# Reviewing a minibinder against a DUF4279 protein

The target is a DUF4279 domain-containing protein from Zooshikella ganghwensis.

Target sequence: MSCILRISGEDFDVDLCVEGKDVEFSNIYRKGDPRYPASKPNGPKLEHSGLSVEVSSADFSDMNQQLEDAIDFLNKSSGLIRELVKFKGVEYALLDFGVETKPPFWASYTFPPKLAYLAGELGLGLCVSTYPVDEDE

Starting binder: DVYEELEEEYEEENGYLKIESRFYREDGRYYANIEVYSFVETPDGKWVPIIIRIFLRSKSRARLYRIYREVVREIIREYLR

Folding the sequences together gives this model.
């Protein structure tokens, strides 16, 4: 998953939110669960509950395709997005674009004006997450 | 395990930039998670949060820090431009 819609909040009842919806959520997590359940089951706890929806499965090197998929998703799923964003307890709502980068530089990314407009209309923030491609260590 | 956390913040009348960084070591490798926060205002007066997450890794702590410094320098330079 290269582009993800992320919805979360400290007092967000994620289980109530997803109940009965005919939508595949790619991740669901709950406030109070261990942040690192396998390695540190008694360590820090999650401070928010949240969910994720896949927006694009395009390659991390293909930002243009992710942007096209995101615009298409916002246009086709605006009703679902508004429902999720306005759900009680939601504090954060983001489109998160995953991209690859090469050390020591990162690429410049420009959001099309149409995407920024749609995100603002729907109450979404925009996030880019960059991941290293090379194991040059 | 997290071994260092850094925060830098720049506020201006019509701009905002915050950089939060976490450094951790796991399985013989060094990692940095850099989160950059800003926002843009749409023409209809809504604020859109802009977040950049930069994940770095290296087997060398010194190399990780050199890459980190370059990344942060470029972010600040673009903001002050």
């Amino acid at each position: 998953m290269s582009c993800i819609l992320r919805i979360s909040g400290e007092d967000f009842d994620v289980d109530l939110c997803v109940e009965g919806k005919d939508v595949e959520f790619s991740n669901i997590y709950r406030k109070g669960d261990p942040r690192y359940p396998a390695s540190k089951p008694n360590g820090p706890k999650l401070e928010h509950s949240g969910l994720s929806v896949e927006v694009s499965s395009a390659d991390f090197s293909d930002m243009n395709q992710q942007l096209e998929d995101a615009i298409d998703f916002l246009n086709k799923s605006s009703g679902l997005i508004r429902e999720l964003v306005k759900f009680k307890g939601v504090e954060y709502a983001l489109l998160d674009f995953g991209v690859e980068t090469k050390p020591p530089f990162w690429a410049s990314y420009t959001f099309p004006p149409k995407l920024a407009y749609l995100a603002g209309e729907l109450g979404l923030g925009l996030c880019v997450s960059t991941y290293p491609v090379d194991e040059d260590e | 395990d997290v071994y260092e956390e850094l925060e830098e913040e720049y506020e201006e009348e019509n701009g905002y930039l915050k950089i939060e960084s976490r450094f951790y070591r796991e399985d013989g490798r060094y990692y940095a998670n850099i989160e950059v926060y800003s926002f843009v205002e749409t023409p209809d007066g809504k604020w859109v949060p802009i977040i950049i997450r930069i994940f770095l890794r290296s087997k060398s702590r010194a190399r990780l820090y050199r890459i980190y410094r370059e990344v942060v320098r470029e972010i600040i330079r673009e903001y002050l431009r």

Every structure and binding outcome here is computed, with no measurement behind it.

## The paired strands and their flanks

Round 1 tries R29N/P49M. Binder Arg29 forms salt bridges with target Glu135 and Glu137, while binder Pro49 rests on target Gly125 and shares a backbone hydrogen bond with Leu126. The variant is predicted to bind less strongly than the starting design, which remains the incumbent. No reliable bound arrangement emerges. Lost charge pairing or a disturbed strand could each be responsible.

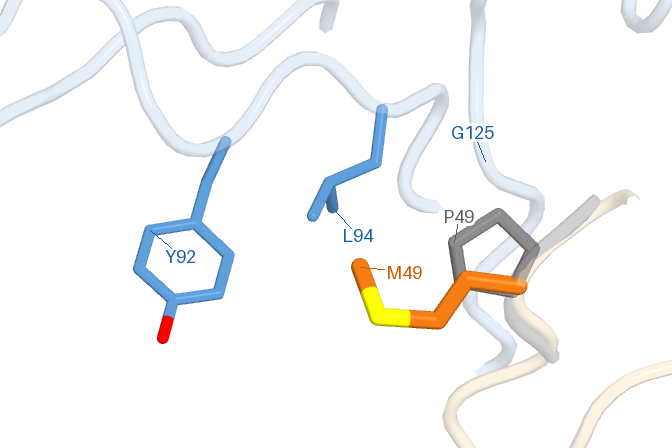
P49M near target Tyr92, Leu94 and Gly125, with the old side chain in gray, the new one in orange and target residues in blue. In every panel, a dashed line is a polar contact in that particular model; a bond that most other predictions lack is treated as absent in the text.

Round 2 tries I51M. Binder Ile51 lies against target Leu94 and Cys127 and pairs its backbone with Leu126 and Val128. The predicted effect is a decrease in binding, and the change is dropped. The binder cannot be placed with confidence. Branched isoleucine favors a strand conformation, so flexible methionine probably supports the pairing less well.

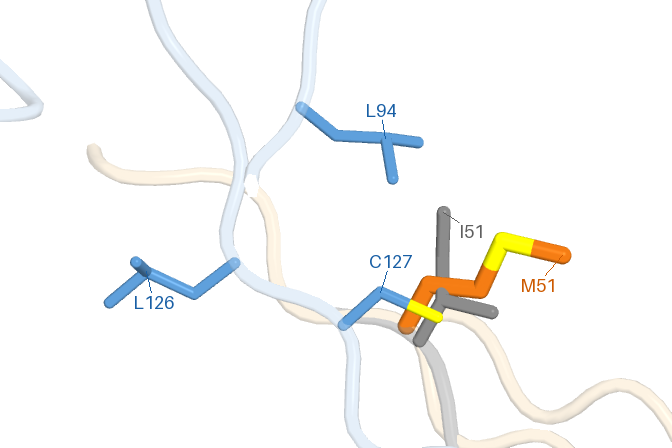
I51M beside target Leu94, Leu126 and Cys127.

Round 3 tries T42L/E74L. Thr42, on the binder's third strand, grazes target Ala116, and Glu74, on its helix, grazes target Trp106. With both changes in place, modelled binding is stronger, and the variant becomes the incumbent.

Leu42 settles against target Ala116, while Leu74 has no lasting contact. Target Glu135 trades its salt bridges with binder Arg29 and Arg57 for one with Arg63, and binder Val71 leaves target Trp106. Better nonpolar packing on the target helix is a plausible cause, though neither change is tested alone.

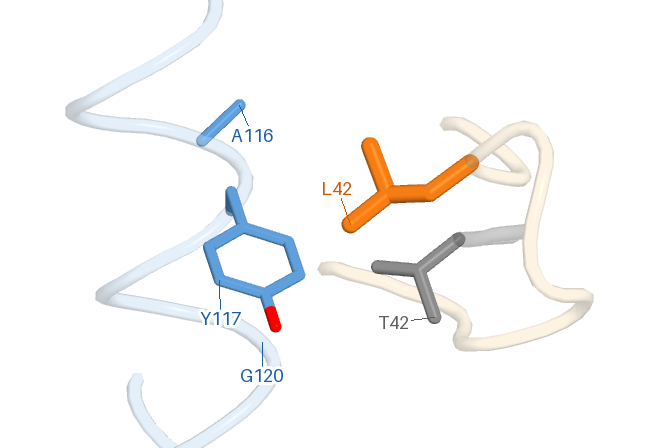
T42L beside target Ala116, Tyr117 and Gly120.

Round 4 tries R53K/I54V/R57Y, all on the binder's fourth strand. Arg53 forms a salt bridge with target Asp96 near the like-charged Arg6, lies on Cys127 and Ser129, and hydrogen-bonds with Val128 and Thr130. Ile54 brushes target Thr130, and Arg57 rests on target Pro132. The combination is predicted to impair binding and is set aside.

Lys53 keeps the packing and hydrogen bonds but loses both charge interactions. Val54 still brushes target Thr130, and Tyr57 meets target Pro132 and bonds to the backbone of Asp134. These contacts single out no cause.

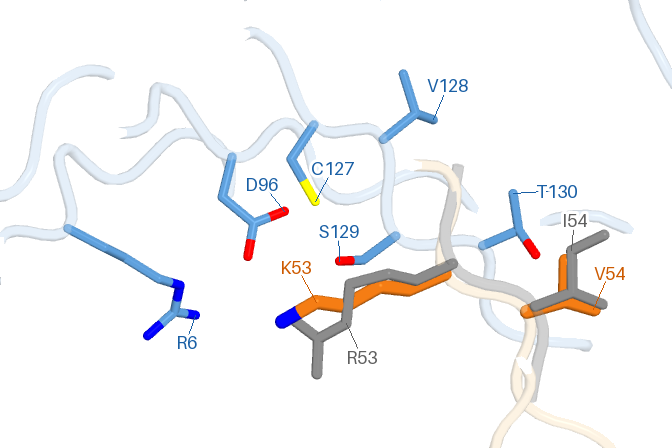
R53K/I54V with target Arg6, Asp96 and Cys127 through Thr130.

Round 5 tries R53K/I75A. Binder Arg53 again starts near target Asp96 and Arg6, while Ile75, on the binder helix, has no stable target contact. The computed result is tighter binding, and both changes are carried forward.

Lys53 holds the strand contacts without the salt bridge or the repulsion. Ala75 makes no steady contact, but binder Ile67 and Val71 now reach target Trp106. A smaller residue at 75 may let the helix sit closer to that ring.

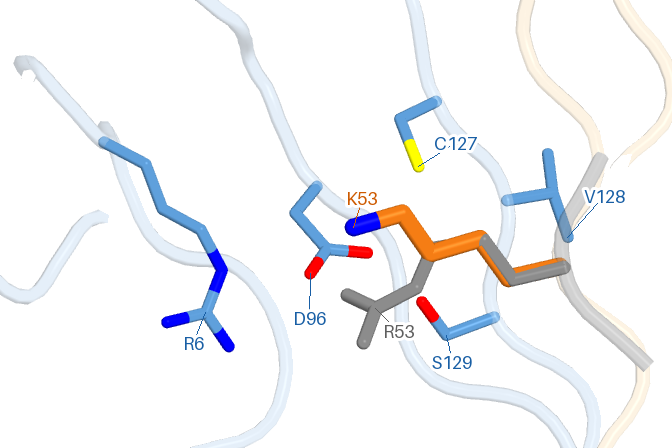
R53K among target Arg6, Asp96, Cys127 and Ser129.

Round 6 tries D1Q/K53R. Binder Asp1, on the first strand, has no persistent partner in the incumbent, and Lys53 lies along target Cys127 to Thr130. The variant is expected to bind about as strongly as the incumbent, which stays.

Gln1 remains free, and Arg53 regains both target Asp96 and the closeness to Arg6. Attraction and repulsion may roughly cancel. This hints that I75A mattered more in round 5, although D1Q clouds the comparison.

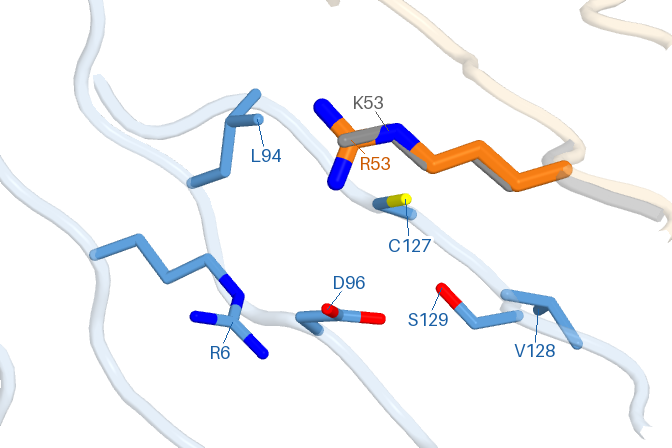
K53R among target Arg6, Asp96, Cys127 and Ser129.

## The charged edges

Round 7 tries D44N. Asp44, in a binder loop, sits close to the like-charged target Glu121. The predicted effect is a large decrease in binding, so aspartate stays.

Asn44 only skims target Tyr117 and Glu121, and binder Val48 picks up target Gly125. The contacts do not explain the loss, since removing a repulsion would ordinarily help. Aspartate may instead be holding the loop in shape.

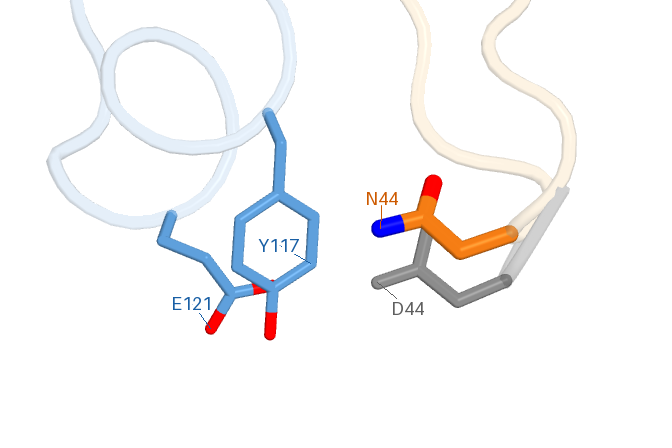
D44N near target Tyr117 and Glu121.

Round 8 tries I50V/R57Y. Binder Ile50 presses on target Leu126, and binder Arg57 on target Pro132. With this pair in place, modelled binding is far weaker than for the incumbent, and neither is kept. The complex is too uncertain for contacts to be read. Valine may leave a gap over target Leu126, but its effect cannot be separated from the tyrosine's.

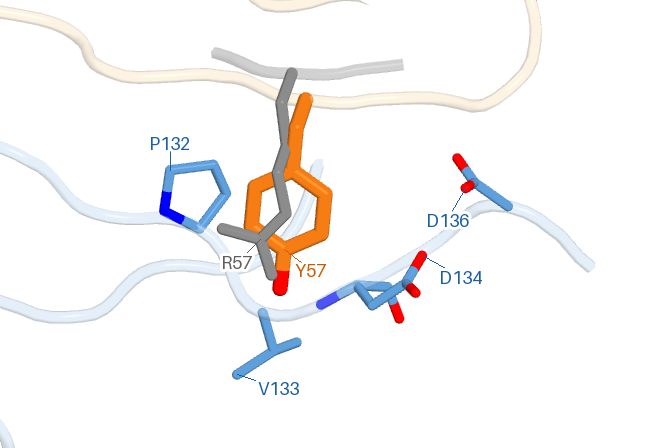
R57Y near target Pro132, Val133, Asp134 and Asp136.

Round 9 tries I54L/R63Y. Binder Ile54 now touches target Trp106. Arg63, on the binder helix, bonds to the backbone of target Pro103 and forms a salt bridge with Glu135. The pair is expected to impair binding and is dropped.

Leu54 retains target Trp106, but Tyr63 makes only glancing contact with target Pro103 and Glu137. Losing a positive charge beside this acidic stretch is the likelier cause, though leucine could contribute.

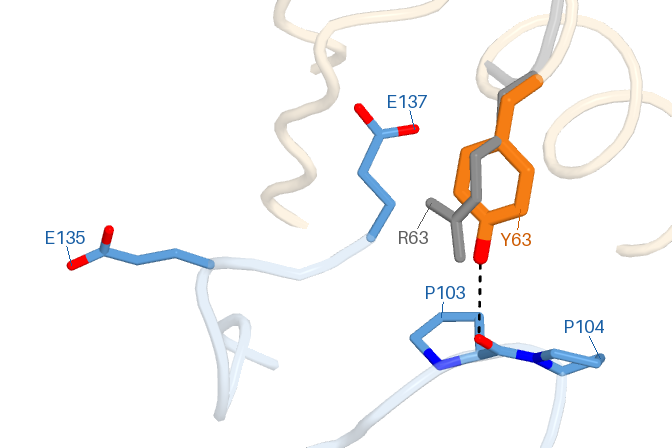
R63Y with target Pro103, Pro104, Glu135 and Glu137.

Round 10 tries E7V/I54V/R57Y. Glu7, on the binder's first strand, has no regular target contact, while Ile54 and Arg57 meet target Trp106 and Pro132, respectively. Computed binding is much weaker, and the incumbent stands.

Val7 stays clear of the target, and Val54 and Tyr57 keep their predecessors' partners. However, binder Lys46 loses target Gly120, and binder Ile67 loses target Trp106. Such scattered losses suggest a shift in how the binder sits, without showing which change causes it.

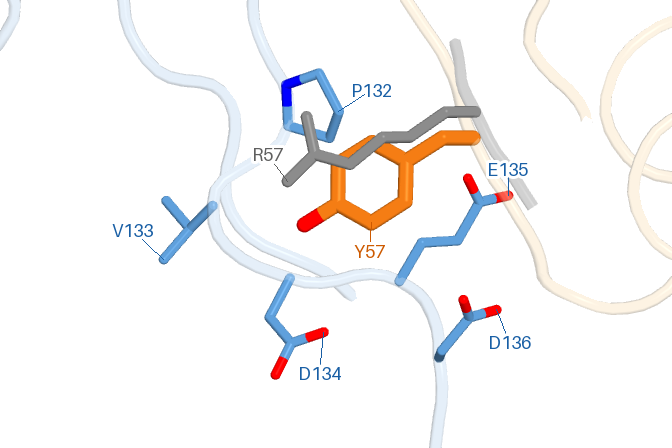
R57Y alongside target Pro132 through Asp136.

Round 11 tries E26D. Glu26, on the binder's second strand, has no sustained contact with the target. The variant is predicted to bind about as strongly as the incumbent and is not adopted. Asp26 also lacks a partner, while binder Arg29 regains its salt bridge with target Glu135 and binder Lys46 leaves target Gly120. Shortening a peripheral side chain while keeping its charge probably matters little.

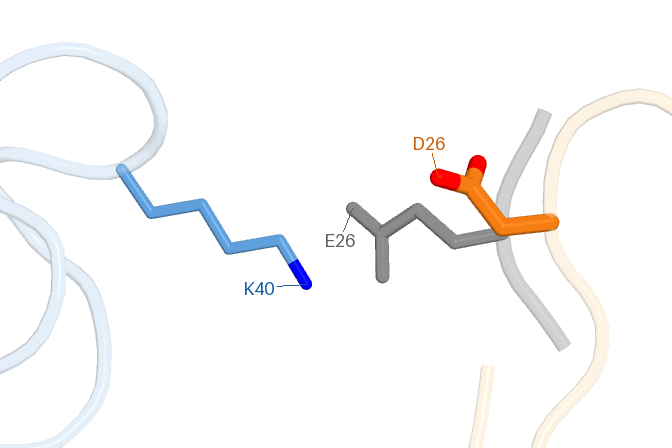
E26D shown with target Lys40.

## The tryptophan loop and the nonpolar center

Round 12 tries W47K/I54V/E78D. Binder Ile54 contacts target Trp106, whereas Trp47 on the binder's fourth strand and Glu78 on its helix have no steady target partners. The predicted effect is an increase in binding, and all three changes enter the incumbent.

Lys47 stays free, Val54 keeps target Trp106, and Asp78 just reaches target Ser108. Binder Ile50 and Ile51 gain target Phe111 and Leu94, respectively, while binder Arg57 leaves target Pro132. The strand may be seating more snugly. I54V also appears in two weaker variants, so it cannot take the credit by itself.

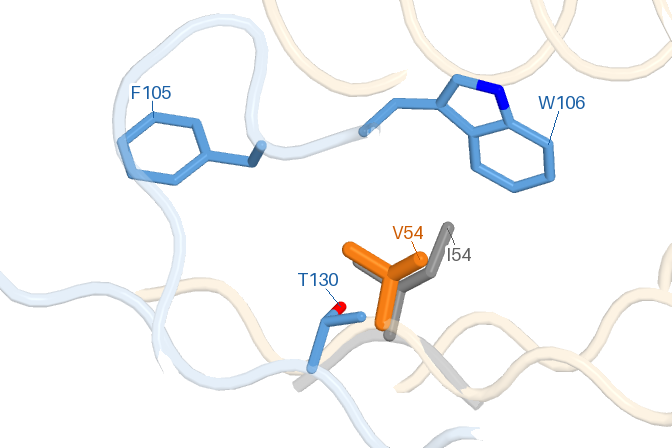
I54V near target Phe105, Trp106 and Thr130.

Round 13 tries L42F/V48F/L74K. Binder Leu42 covers target Ala116 and Tyr117, binder Val48 meets target Leu126, and binder Leu74 now touches target Trp106. With these changes in place, predicted binding is far weaker, and the incumbent stays. No dependable complex is found. The phenylalanines may crowd sites suited to smaller side chains, and lysine puts a charge into a nonpolar contact.

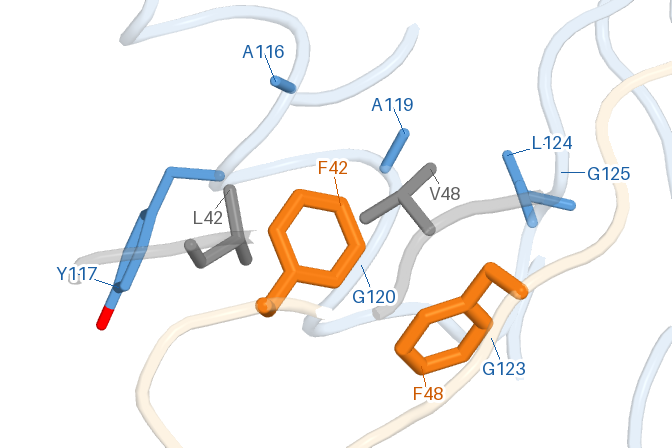
L42F/V48F near target Ala116, Tyr117, Gly120 and Gly125.

Round 14 tries E70D/L74V on the binder helix. Glu70 grazes target Pro104, and Leu74 leans on target Trp106. The pair hardly moves predicted binding and is not kept.

Asp70 brushes target Trp106, Val74 shifts to target Ser108, and binder Ile52 gains target Ala107. Position 74 seems to tolerate a smaller nonpolar residue, perhaps because new contacts offset the lost one.

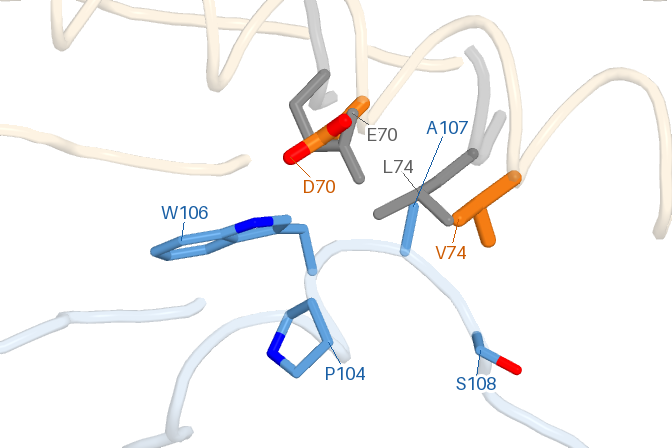
E70D/L74V beside target Pro104, Trp106, Ala107 and Ser108.

Round 15 tries L42E/I50M/F55L. Binder Leu42 sits on target Ala116 and Tyr117, and binder Ile50 on target Phe111 and Leu126. Binder Phe55 lies against target Tyr131 and pairs its backbone with Thr130. Computed binding is much weaker, and the changes are discarded.

The binder's placement becomes uncertain. Glutamate on a nonpolar patch, a more flexible residue at 50 and the loss of an aromatic ring could each contribute.

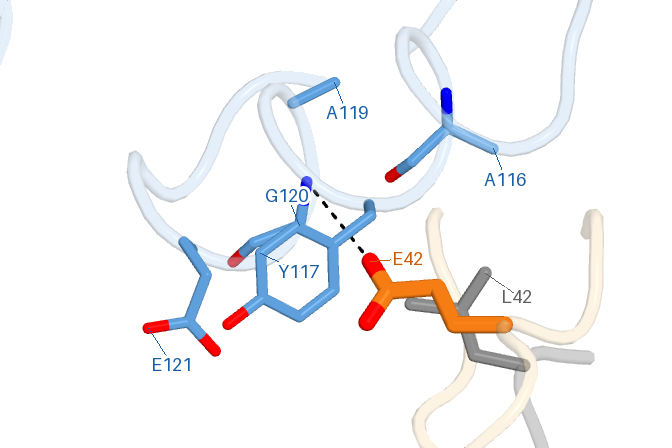
L42E near target Ala116, Tyr117, Gly120 and Glu121.

## The strand beside the acidic tail

Round 16 tries L56K. Leu56, on the binder's fourth strand, has no consistent target contact in the incumbent. The variant is predicted to bind less strongly, so leucine stays.

Lys56 reaches target Phe105, but binder Val54 loses target Trp106 and binder Phe55 loses target Tyr131. Leucine probably helps position its neighbors, a role that the new contact does not replace.

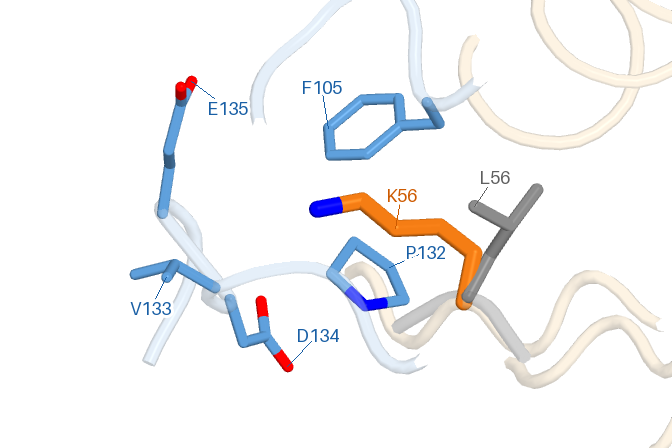
L56K with target Phe105 and Pro132 through Glu135.

Round 17 tries R57Y. Binder Arg57 now lies against target Glu135 and forms a salt bridge with it. The predicted effect is an increase in binding, and the change is kept.

Tyr57 rests on target Pro132, and aromatic rings often pack well against proline. Here the gain belongs to this change alone. The losses in rounds 4, 8 and 10 may therefore reflect the accompanying changes or the different incumbents.

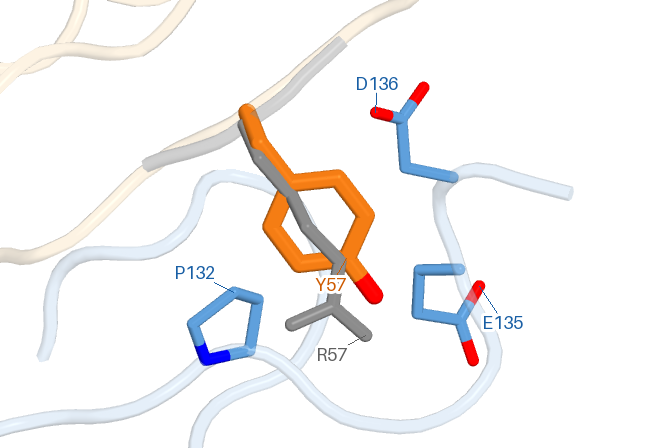
R57Y beside target Pro132, Glu135 and Asp136.

## The whole interface

The best design carries T42L/W47K/R53K/I54V/R57Y/E74L/I75A/E78D. It is predicted to bind far more strongly than the start, with a confidently modelled interface.

Final binder: DVYEELEEEYEEENGYLKIESRFYREDGRYYANIEVYSFVELPDGKKVPIIIKVFLYSKSRARLYRIYREVVRLAIRDYLR

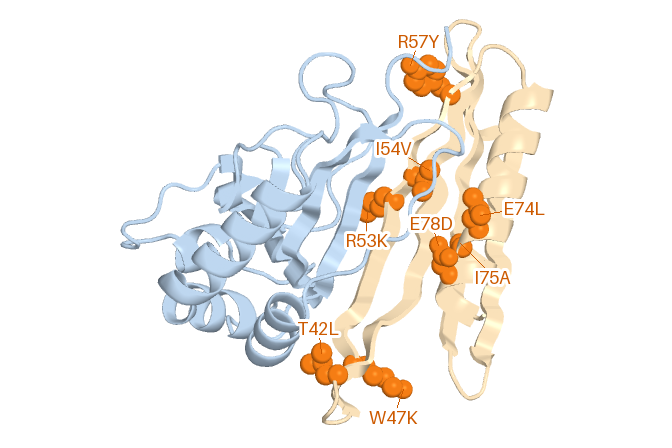
The final complex, with the target in pale blue, the binder in pale orange and side chains that differ from the start as orange spheres.

The predictions favor a binder strand whose backbone pairs with target Leu126, Val128 and Thr130 through positions 49, 51, 53 and 55. The favored strand has branched nonpolar residues at 50 and 51, phenylalanine at 55 against target Tyr131, leucine at 56, and tyrosine at 57 against target Pro132. Single changes support the choices at 51, 56 and 57. Either lysine or arginine appears acceptable at 53.

Around that strand, they favor leucine at binder position 42 on target Ala116 and Tyr117, and a largely nonpolar cradle for target Trp106. Binder Val36, Ile52, Val54, Val71, Leu74, the small Ala75 and Tyr79 supply it, while Asp78 hydrogen-bonds to target Trp106 and Ser108. Binder Arg63 appears to suit the acidic tail, where it finally pairs with target Asp136.

The predictions argue against methionine at binder position 51, lysine at 56 and asparagine at 44, despite the apparent charge clash of Asp44. Less certainly, because these changes come in groups, they disfavor aromatic bulk at 42 and 48, glutamate at 42, lysine at 74, and replacing Ile50 or Arg63.